The target was the DUF3283 family protein from Vibrio ostreicida.

Its sequence: MSINLSRLAANEKNKIELDKRASFLVWKLREAKTGPDEIEQQAAKINDDGERTLFLESVAKYKRVMGVA

The starting nanobody, numbered sequentially along the chain: QVQLQESGGGLVQAGGSLRLSCAASGSLSSMNIMGWYRQAPGKEREFVAGISSDGLTAYADSVKGRFTISRDNAKNTVYLQMNSLKPEDTAVYYCAVMDLRYDSDSGSTLKPIDYWGQGTQVTVSS

Predicted complex (target, then binder):
Amino acid sequence: MSINLSRLAANEKNKIELDKRASFLVWKLREAKTGPDEIEQQAAKINDDGERTLFLESVAKYKRVMGVA
Amino acid sequence: QVQLQESGGGLVQAGGSLRLSCAASGSLSSMNIMGWYRQAPGKEREFVAGISSDGLTAYADSVKGRFTISRDNAKNTVYLQMNSLKPEDTAVYYCAVMDLRYDSDSGSTLKPIDYWGQGTQVTVSS
Repeated sequence: MSINLSRLAANEKNKIELDKRASFLVWKLREAKTGPDEIEQQAAKINDDGERTLFLESVAKYKRVMGVA
Repeated sequence: QVQLQESGGGLVQAGGSLRLSCAASGSLSSMNIMGWYRQAPGKEREFVAGISSDGLTAYADSVKGRFTISRDNAKNTVYLQMNSLKPEDTAVYYCAVMDLRYDSDSGSTLKPIDYWGQGTQVTVSS
């Protein structure tokens, strides 16, 4: 199995974008401008199971560091 | 350390417009969220608008359609264009920045740091 560096770079960009989206969504939750339903809605729009898991892990991470329940 | 400098406040007639600016100086990471809050006399501070480093926006319902938040990442500056102003918009407006931080040594996302400006008065007369 050969490693495709272009695919690895694109995969890394997707992870970064999911993490940024998670941080903004948790910030919105901290500011009481959205509720838990938006987290579920955003996750449902992510078709890839791996990417959806990464997004939800990022959400949990940002809830912890921002002090959001 | 990050310093915030607001400008653009003042007195305006109802129906008028103002543009607020807030420049951030100092060591701000590339991942941050900038925003505007306001506090009228006798009321709690309330969220007005926020914008992420990659342009995602959020607005309080009371200002949607009238206010527009934008940012210039090269200048680390956030703007609030306020149109169709009402007497109810009268408040001290505060710039705020939440700096999202990562510690490469520990591999950990750190607790964000929130910075606040001194505030600028906006007064809308009827």

Nothing was measured at the bench; all structures and effects on binding are computed predictions.

The first trial changed the binder's Leu56 to Ile and Thr57 to Trp in CDR2, and Pro112 to Trp in CDR3. Together they were predicted to be very harmful. Leu56 had rested on the target's Phe24, Thr57 had grazed that ring, and Pro112 had lain against target Val65 and Met66. The variant could not be placed reliably on the target. Two bulky indoles may have been hard to accommodate, but no single substitution could be blamed.

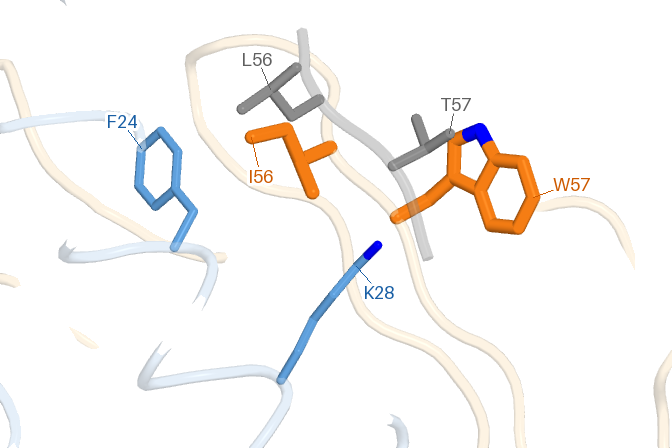
Leu56 to Ile and Thr57 to Trp beside target Phe24 and Lys28, with old side chains gray, new ones orange and target residues blue. Here and below, any dashes link polar atoms that lie close in one sampled model; some don't hold up in repeat predictions, and the text doesn't count them.

Next, Met98 to Asn in CDR3 was predicted to be helpful, and this variant became the working design. Methionine had touched the target's Trp27 and Met66, whereas asparagine kept only Trp27. The binder's framework Phe47 also traded target Lys33 for Glu31 and Ala32. Perhaps the shorter side chain let the nanobody settle more comfortably against the helix bearing Trp27.

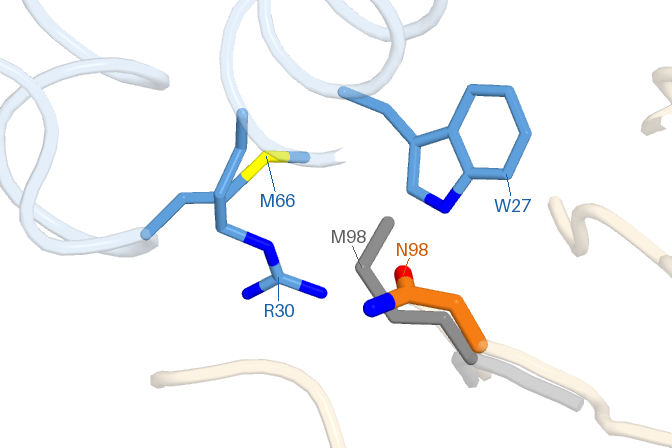
Met98 to Asn, with target Trp27, Arg30 and Met66.

In CDR1, Met31 to Asn was predicted to be harmless, with no advantage, and was not kept. Asparagine still lay against the target's Lys20 and added a hydrogen bond to its Ser23. Elsewhere, binder Leu100 gained target Met66, but CDR3 lost other packing and the salt bridge from its Asp114 to target Arg30. The gains and losses may have cancelled.

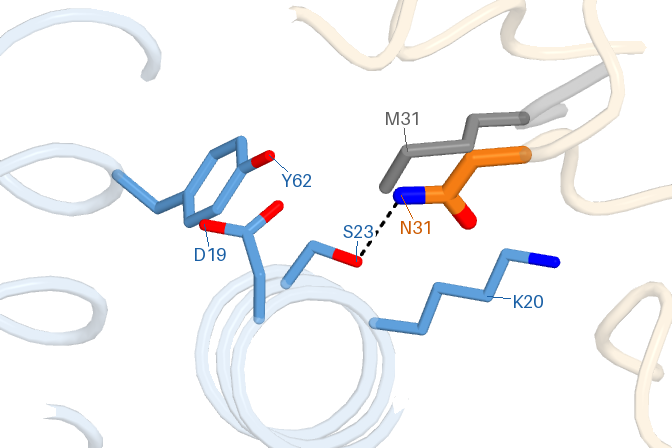
Met31 to Asn among target Asp19, Lys20, Ser23 and Tyr62.

Pro112 to Trp, now tried alone, came out as harmful in the prediction. Tryptophan met the same target residues as proline, Val65 and Met66, while the binder's Phe47 slipped from target Glu31 and Ala32 back to Lys33. The larger ring thus found no new partner, and it may have nudged the nanobody out of its recently adopted position.

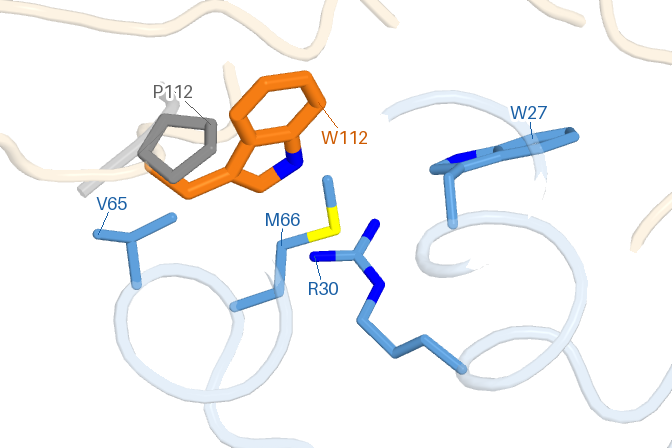
Pro112 to Trp near target Trp27, Arg30, Val65 and Met66.

Back in CDR2, Leu56 to Met was predicted to be helpful and joined the working design. Leucine had contacted only the target's Phe24; methionine held that ring and also reached target Arg21. A longer, unbranched side chain plausibly suited this spot because it could follow both an aromatic face and the hydrocarbon stem of an arginine.

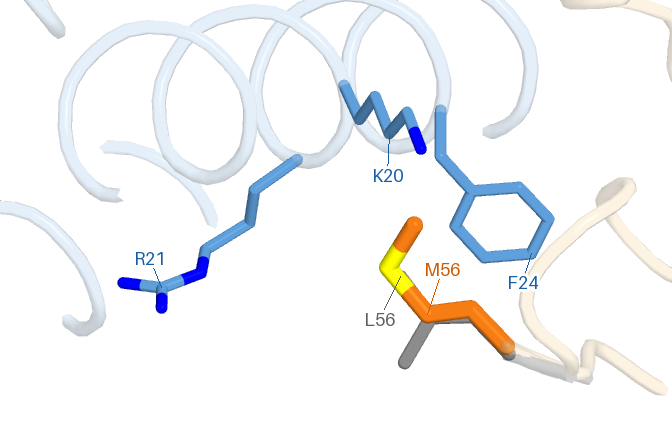
Leu56 to Met beside target Lys20, Arg21 and Phe24.

The sixth trial paired Ile33 to Leu in CDR1 with Gly50 to Thr in CDR2, and the predicted effect was severely harmful. Ile33 had sat against the target's Phe24 and Trp27, with Gly50 just brushing both. No dependable binding arrangement emerged for the variant. Glycine may have left room for those rings that threonine took away, although the altered branching at position 33 could also have mattered.

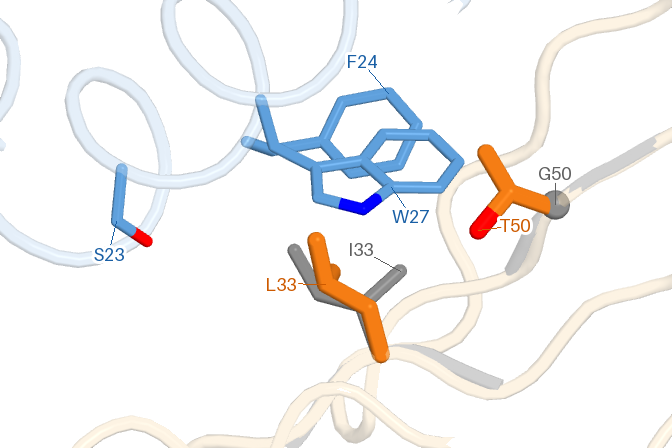
Ile33 to Leu and Gly50 to Thr, superimposed on the earlier design's pose, with target Ser23, Phe24 and Trp27.

Ser52 to Asn in CDR2 made no appreciable predicted difference, so serine stayed. Either side chain lay against the target's Phe24. Binder Asp54 gained a salt bridge to target Lys20 and binder Leu100 reached target Met66, while framework Tyr37 lost its packing against target Glu31. A new salt bridge did not guarantee a better design.

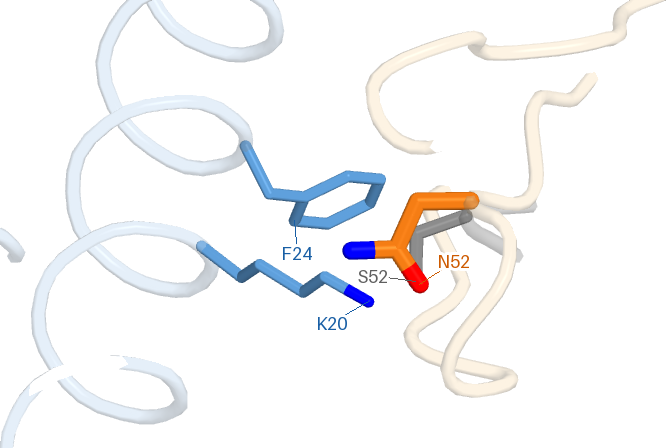
Ser52 to Asn, with target Lys20 and Phe24.

Then came Met31 to Leu with Met56 to Leu, a pair predicted to be strongly harmful. Leu31 retained the target's Lys20 and added its Tyr62, Leu56 still touched target Arg21 and Phe24, and binder Leu100 gained target Met66. These contacts did not explain the setback, and the two substitutions could not be separated.

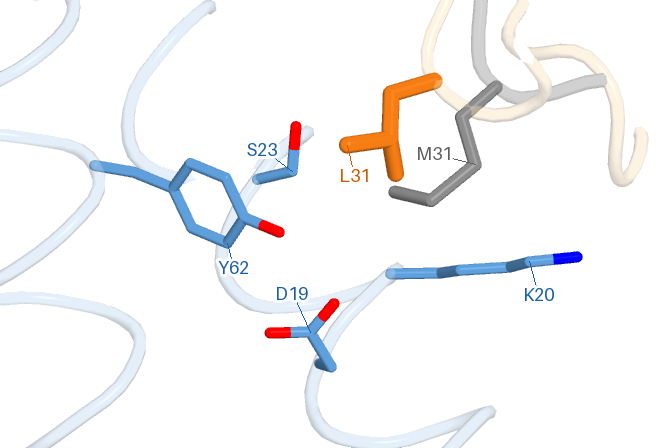
Met31 to Leu among target Asp19, Lys20, Ser23 and Tyr62.

The ninth trial combined Ser52 to Asn and Ser53 to Thr in CDR2 with Leu100 to Phe in CDR3. The set was predicted to be helpful, and all three entered the working design. Asn52 stayed on target Phe24. Where Ser53 had lacked a steady partner, threonine hydrogen-bonded to target Lys20, which also formed a salt bridge with binder Asp54. Leu100 had only skimmed target Ser23 and Met66, but phenylalanine nestled against Tyr62, Val65 and Met66, a largely nonpolar patch suited to an aromatic ring. These gains apparently outweighed losing binder Thr109's contact with target Tyr62 and binder Asp114's salt bridge to target Arg30, though the credit belonged to the group.

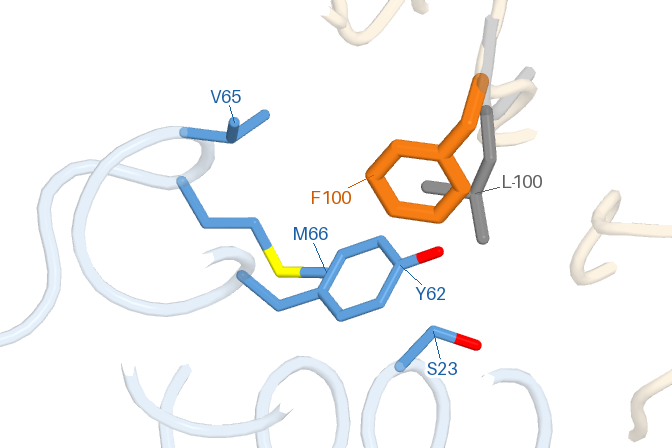
Leu100 to Phe, with target Ser23, Tyr62, Val65 and Met66.

Two reversions followed, Asn52 to Ser and Met56 to Leu, and they were predicted to be harmful. Both positions still touched the target's Phe24, but position 56 let go of target Arg21, and binder Thr53 lost its hydrogen bond to target Lys20. This agreed with the earlier preference for methionine and suggested that Asn52 might help orient its neighbour.

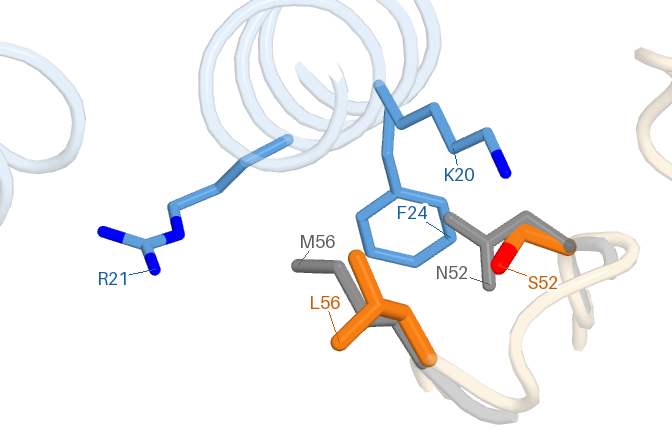
Met56 to Leu and Asn52 to Ser beside target Lys20, Arg21 and Phe24.

For Gly50 to Lys with Ile51 to Pro, both in CDR2, the predicted effect was very harmful. The original residues had lightly touched the target's Phe24, and glycine its Trp27 too; the variant had no trustworthy placement. A long, charged lysine could have crowded the rings, or proline, which lacks a backbone amide hydrogen, could have disturbed the binder's strand.

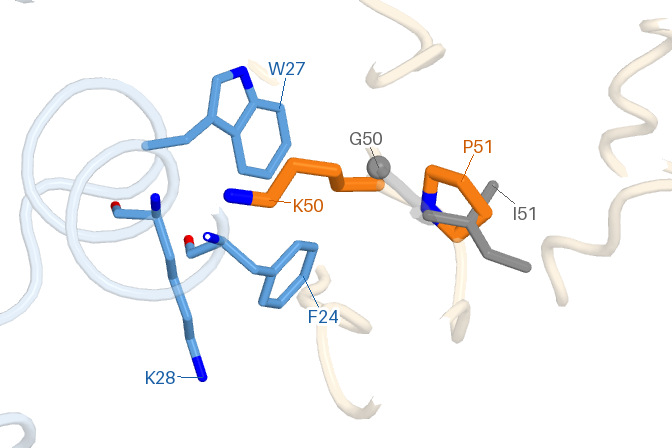
Gly50 to Lys and Ile51 to Pro, overlaid on the earlier design's pose, with target Phe24, Trp27 and Lys28.

Pro112 to Ala was predicted to be harmless but brought no gain, so proline remained. Its contact with the target's Val65 dwindled to a light touch with alanine. That packing seemed to contribute little, and the position tolerated a small side chain better than it had tolerated tryptophan.

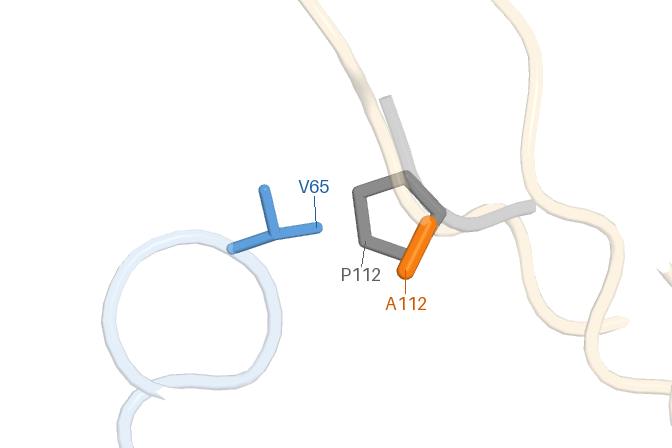
Pro112 to Ala next to target Val65.

Nearby in CDR3, Leu110 to Gln was neutral in the prediction and was not adopted. Leucine had leaned on the target's Tyr62, whereas glutamine merely grazed its Val65. The binder's Ser108 picked up contact with that tyrosine, possibly making up for the missing leucine.

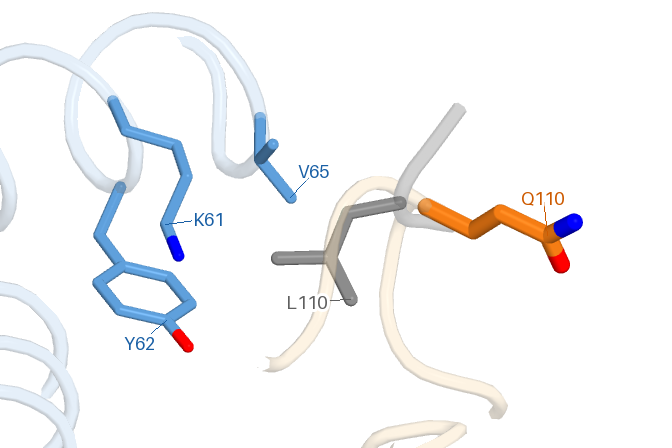
Leu110 to Gln, with target Lys61, Tyr62 and Val65.

Three CDR3 substitutions, Phe100 to Leu, Lys111 to Val and Pro112 to Ala, were together predicted to be harmless, leaving the working design unchanged. Leu100 kept the target's Tyr62 and Met66 but lost Val65. Val111 brushed that valine, where lysine had had no steady partner, and Ala112 touched it more lightly than proline had. The salt bridge from binder Asp114 to target Arg30 returned, perhaps offsetting the thinner packing.

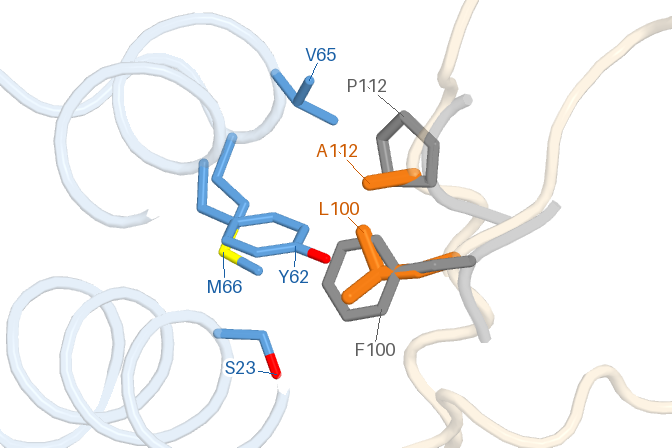
Phe100 to Leu and Pro112 to Ala near target Ser23, Tyr62, Val65 and Met66.

Asn52 to Val, on its own, was predicted to be severely harmful. Asparagine had rested against the target's Phe24, and with valine the complex could no longer be modelled with confidence. Since serine and asparagine were both accepted, the position may have needed a polar group, or lacked room for a side chain that branches right beside the backbone.

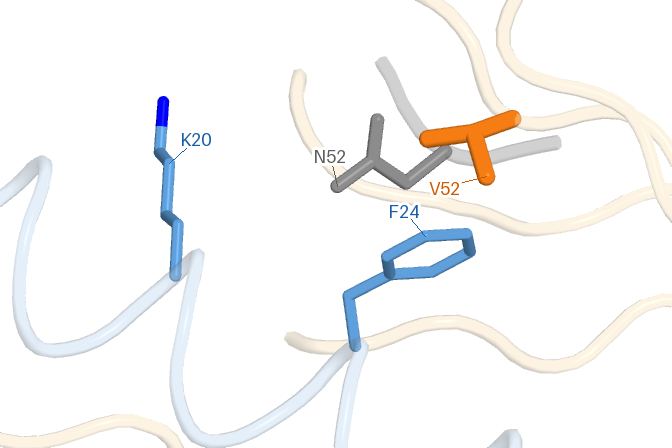
Asn52 to Val beside target Lys20 and Phe24.

The sixteenth trial made Gly50 to Asn and Ile51 to Met in CDR2, plus Tyr102 to Asp in CDR3, with a highly harmful predicted result. Positions 50 and 51 had skimmed the target's Phe24, while Tyr102 had made no lasting contact. The variant's placement was too uncertain to read new contacts. Crowding at position 50 was again a possible cause, though not an isolated one.

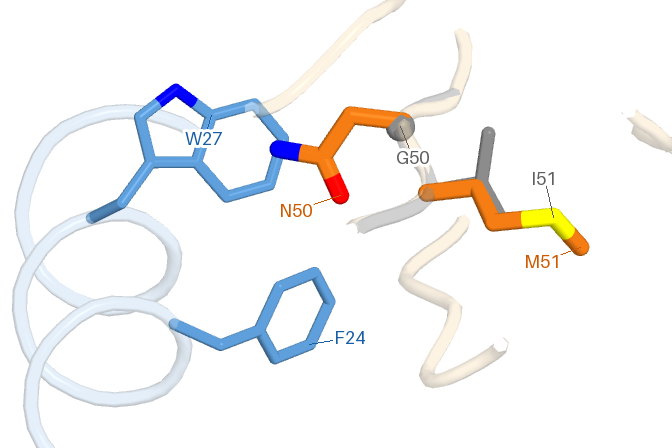
Gly50 to Asn and Ile51 to Met, set onto the earlier design's pose, with target Phe24 and Trp27.

Gly50 to Met, Met56 to Asn and Pro112 to Leu were jointly predicted to be very harmful. Met50 pressed on the target's Trp27, which glycine had only brushed, Asn56 lost target Arg21, and Leu112 loosened the contact with target Val65. Binder Phe47 retreated from target Glu31 and Ala32 to Lys33, and binder Asp54 came near target Glu17, bringing two negative charges together. A new hydrogen bond from binder Tyr102 to target Lys61 apparently could not compensate.

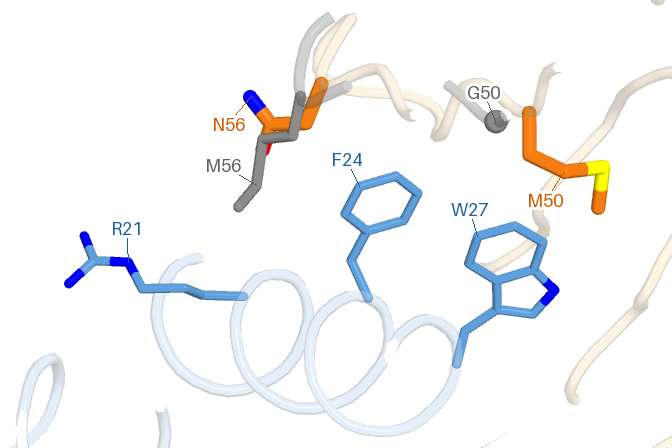
Met56 to Asn and Gly50 to Met, with target Arg21, Phe24 and Trp27.

Met31 to Asn then reappeared alongside Asp114 to Thr in CDR3; the pair was predicted to be helpful and was kept. Like methionine, Asn31 lay against the target's Lys20, but it also hydrogen-bonded to target Ser23 and Tyr62. The backbone of binder Ser30 bonded to that lysine, and binder Thr109 gained a hydrogen bond to target Lys61 and packing against Tyr62. Position 114 had no steady contact before or after. Because Asn31 had earlier been neutral alone, the benefit may have depended on Thr114 or on the substitutions adopted in between.

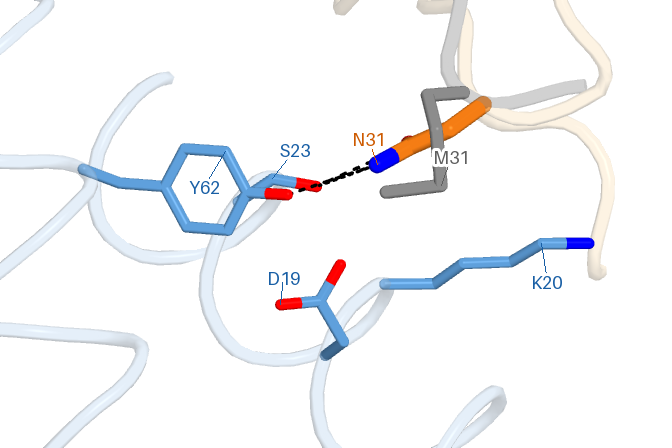
Met31 to Asn, with target Asp19, Lys20, Ser23 and Tyr62.

That variant was the best overall and was predicted to be far better than the start. It carried Met31 to Asn, Ser52 to Asn, Ser53 to Thr, Leu56 to Met, Met98 to Asn, Leu100 to Phe and Asp114 to Thr.

Its sequence: QVQLQESGGGLVQAGGSLRLSCAASGSLSSNNIMGWYRQAPGKEREFVAGINTDGMTAYADSVKGRFTISRDNAKNTVYLQMNSLKPEDTAVYYCAVNDFRYDSDSGSTLKPITYWGQGTQVTVSS

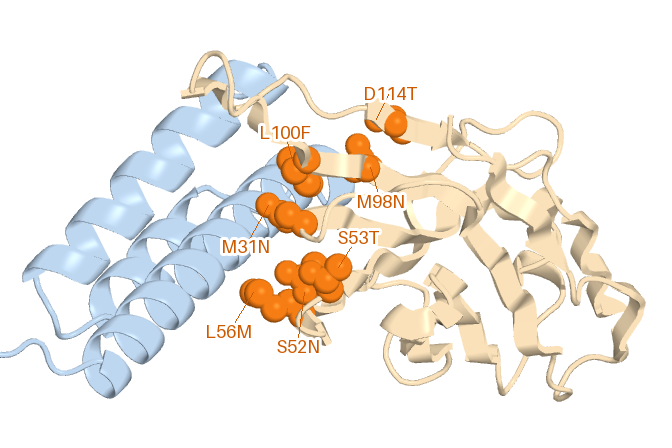
The whole final complex, with the target pale blue, the binder pale orange and side chains that differ from the start as orange spheres.

What, then, did this helical surface want? The predictions favored a binder that surrounded the target's Phe24 and Trp27, using Ile33, Phe47 and Ala58, a small polar residue at 52, and a flexible methionine at 56 that also reached target Arg21. They preferred asparagine to methionine at binder position 98, and kept a hydrophobic side chain at 100 against target Tyr62 and Met66. Polar partners completed the favored interface: binder Ser30, Thr53 and Asp54 for target Lys20, binder Asn31 for target Ser23 and Tyr62, binder Tyr37 for target Glu31, and binder Thr109 for target Lys61.

The predictions allowed glutamine at binder position 110 and alanine at 112, but disfavored tryptophan at 112 and especially valine at 52. Every variant that replaced Gly50 fared far worse, always with other substitutions present, so the cautious choice was to leave that space beside the target's aromatic rings open.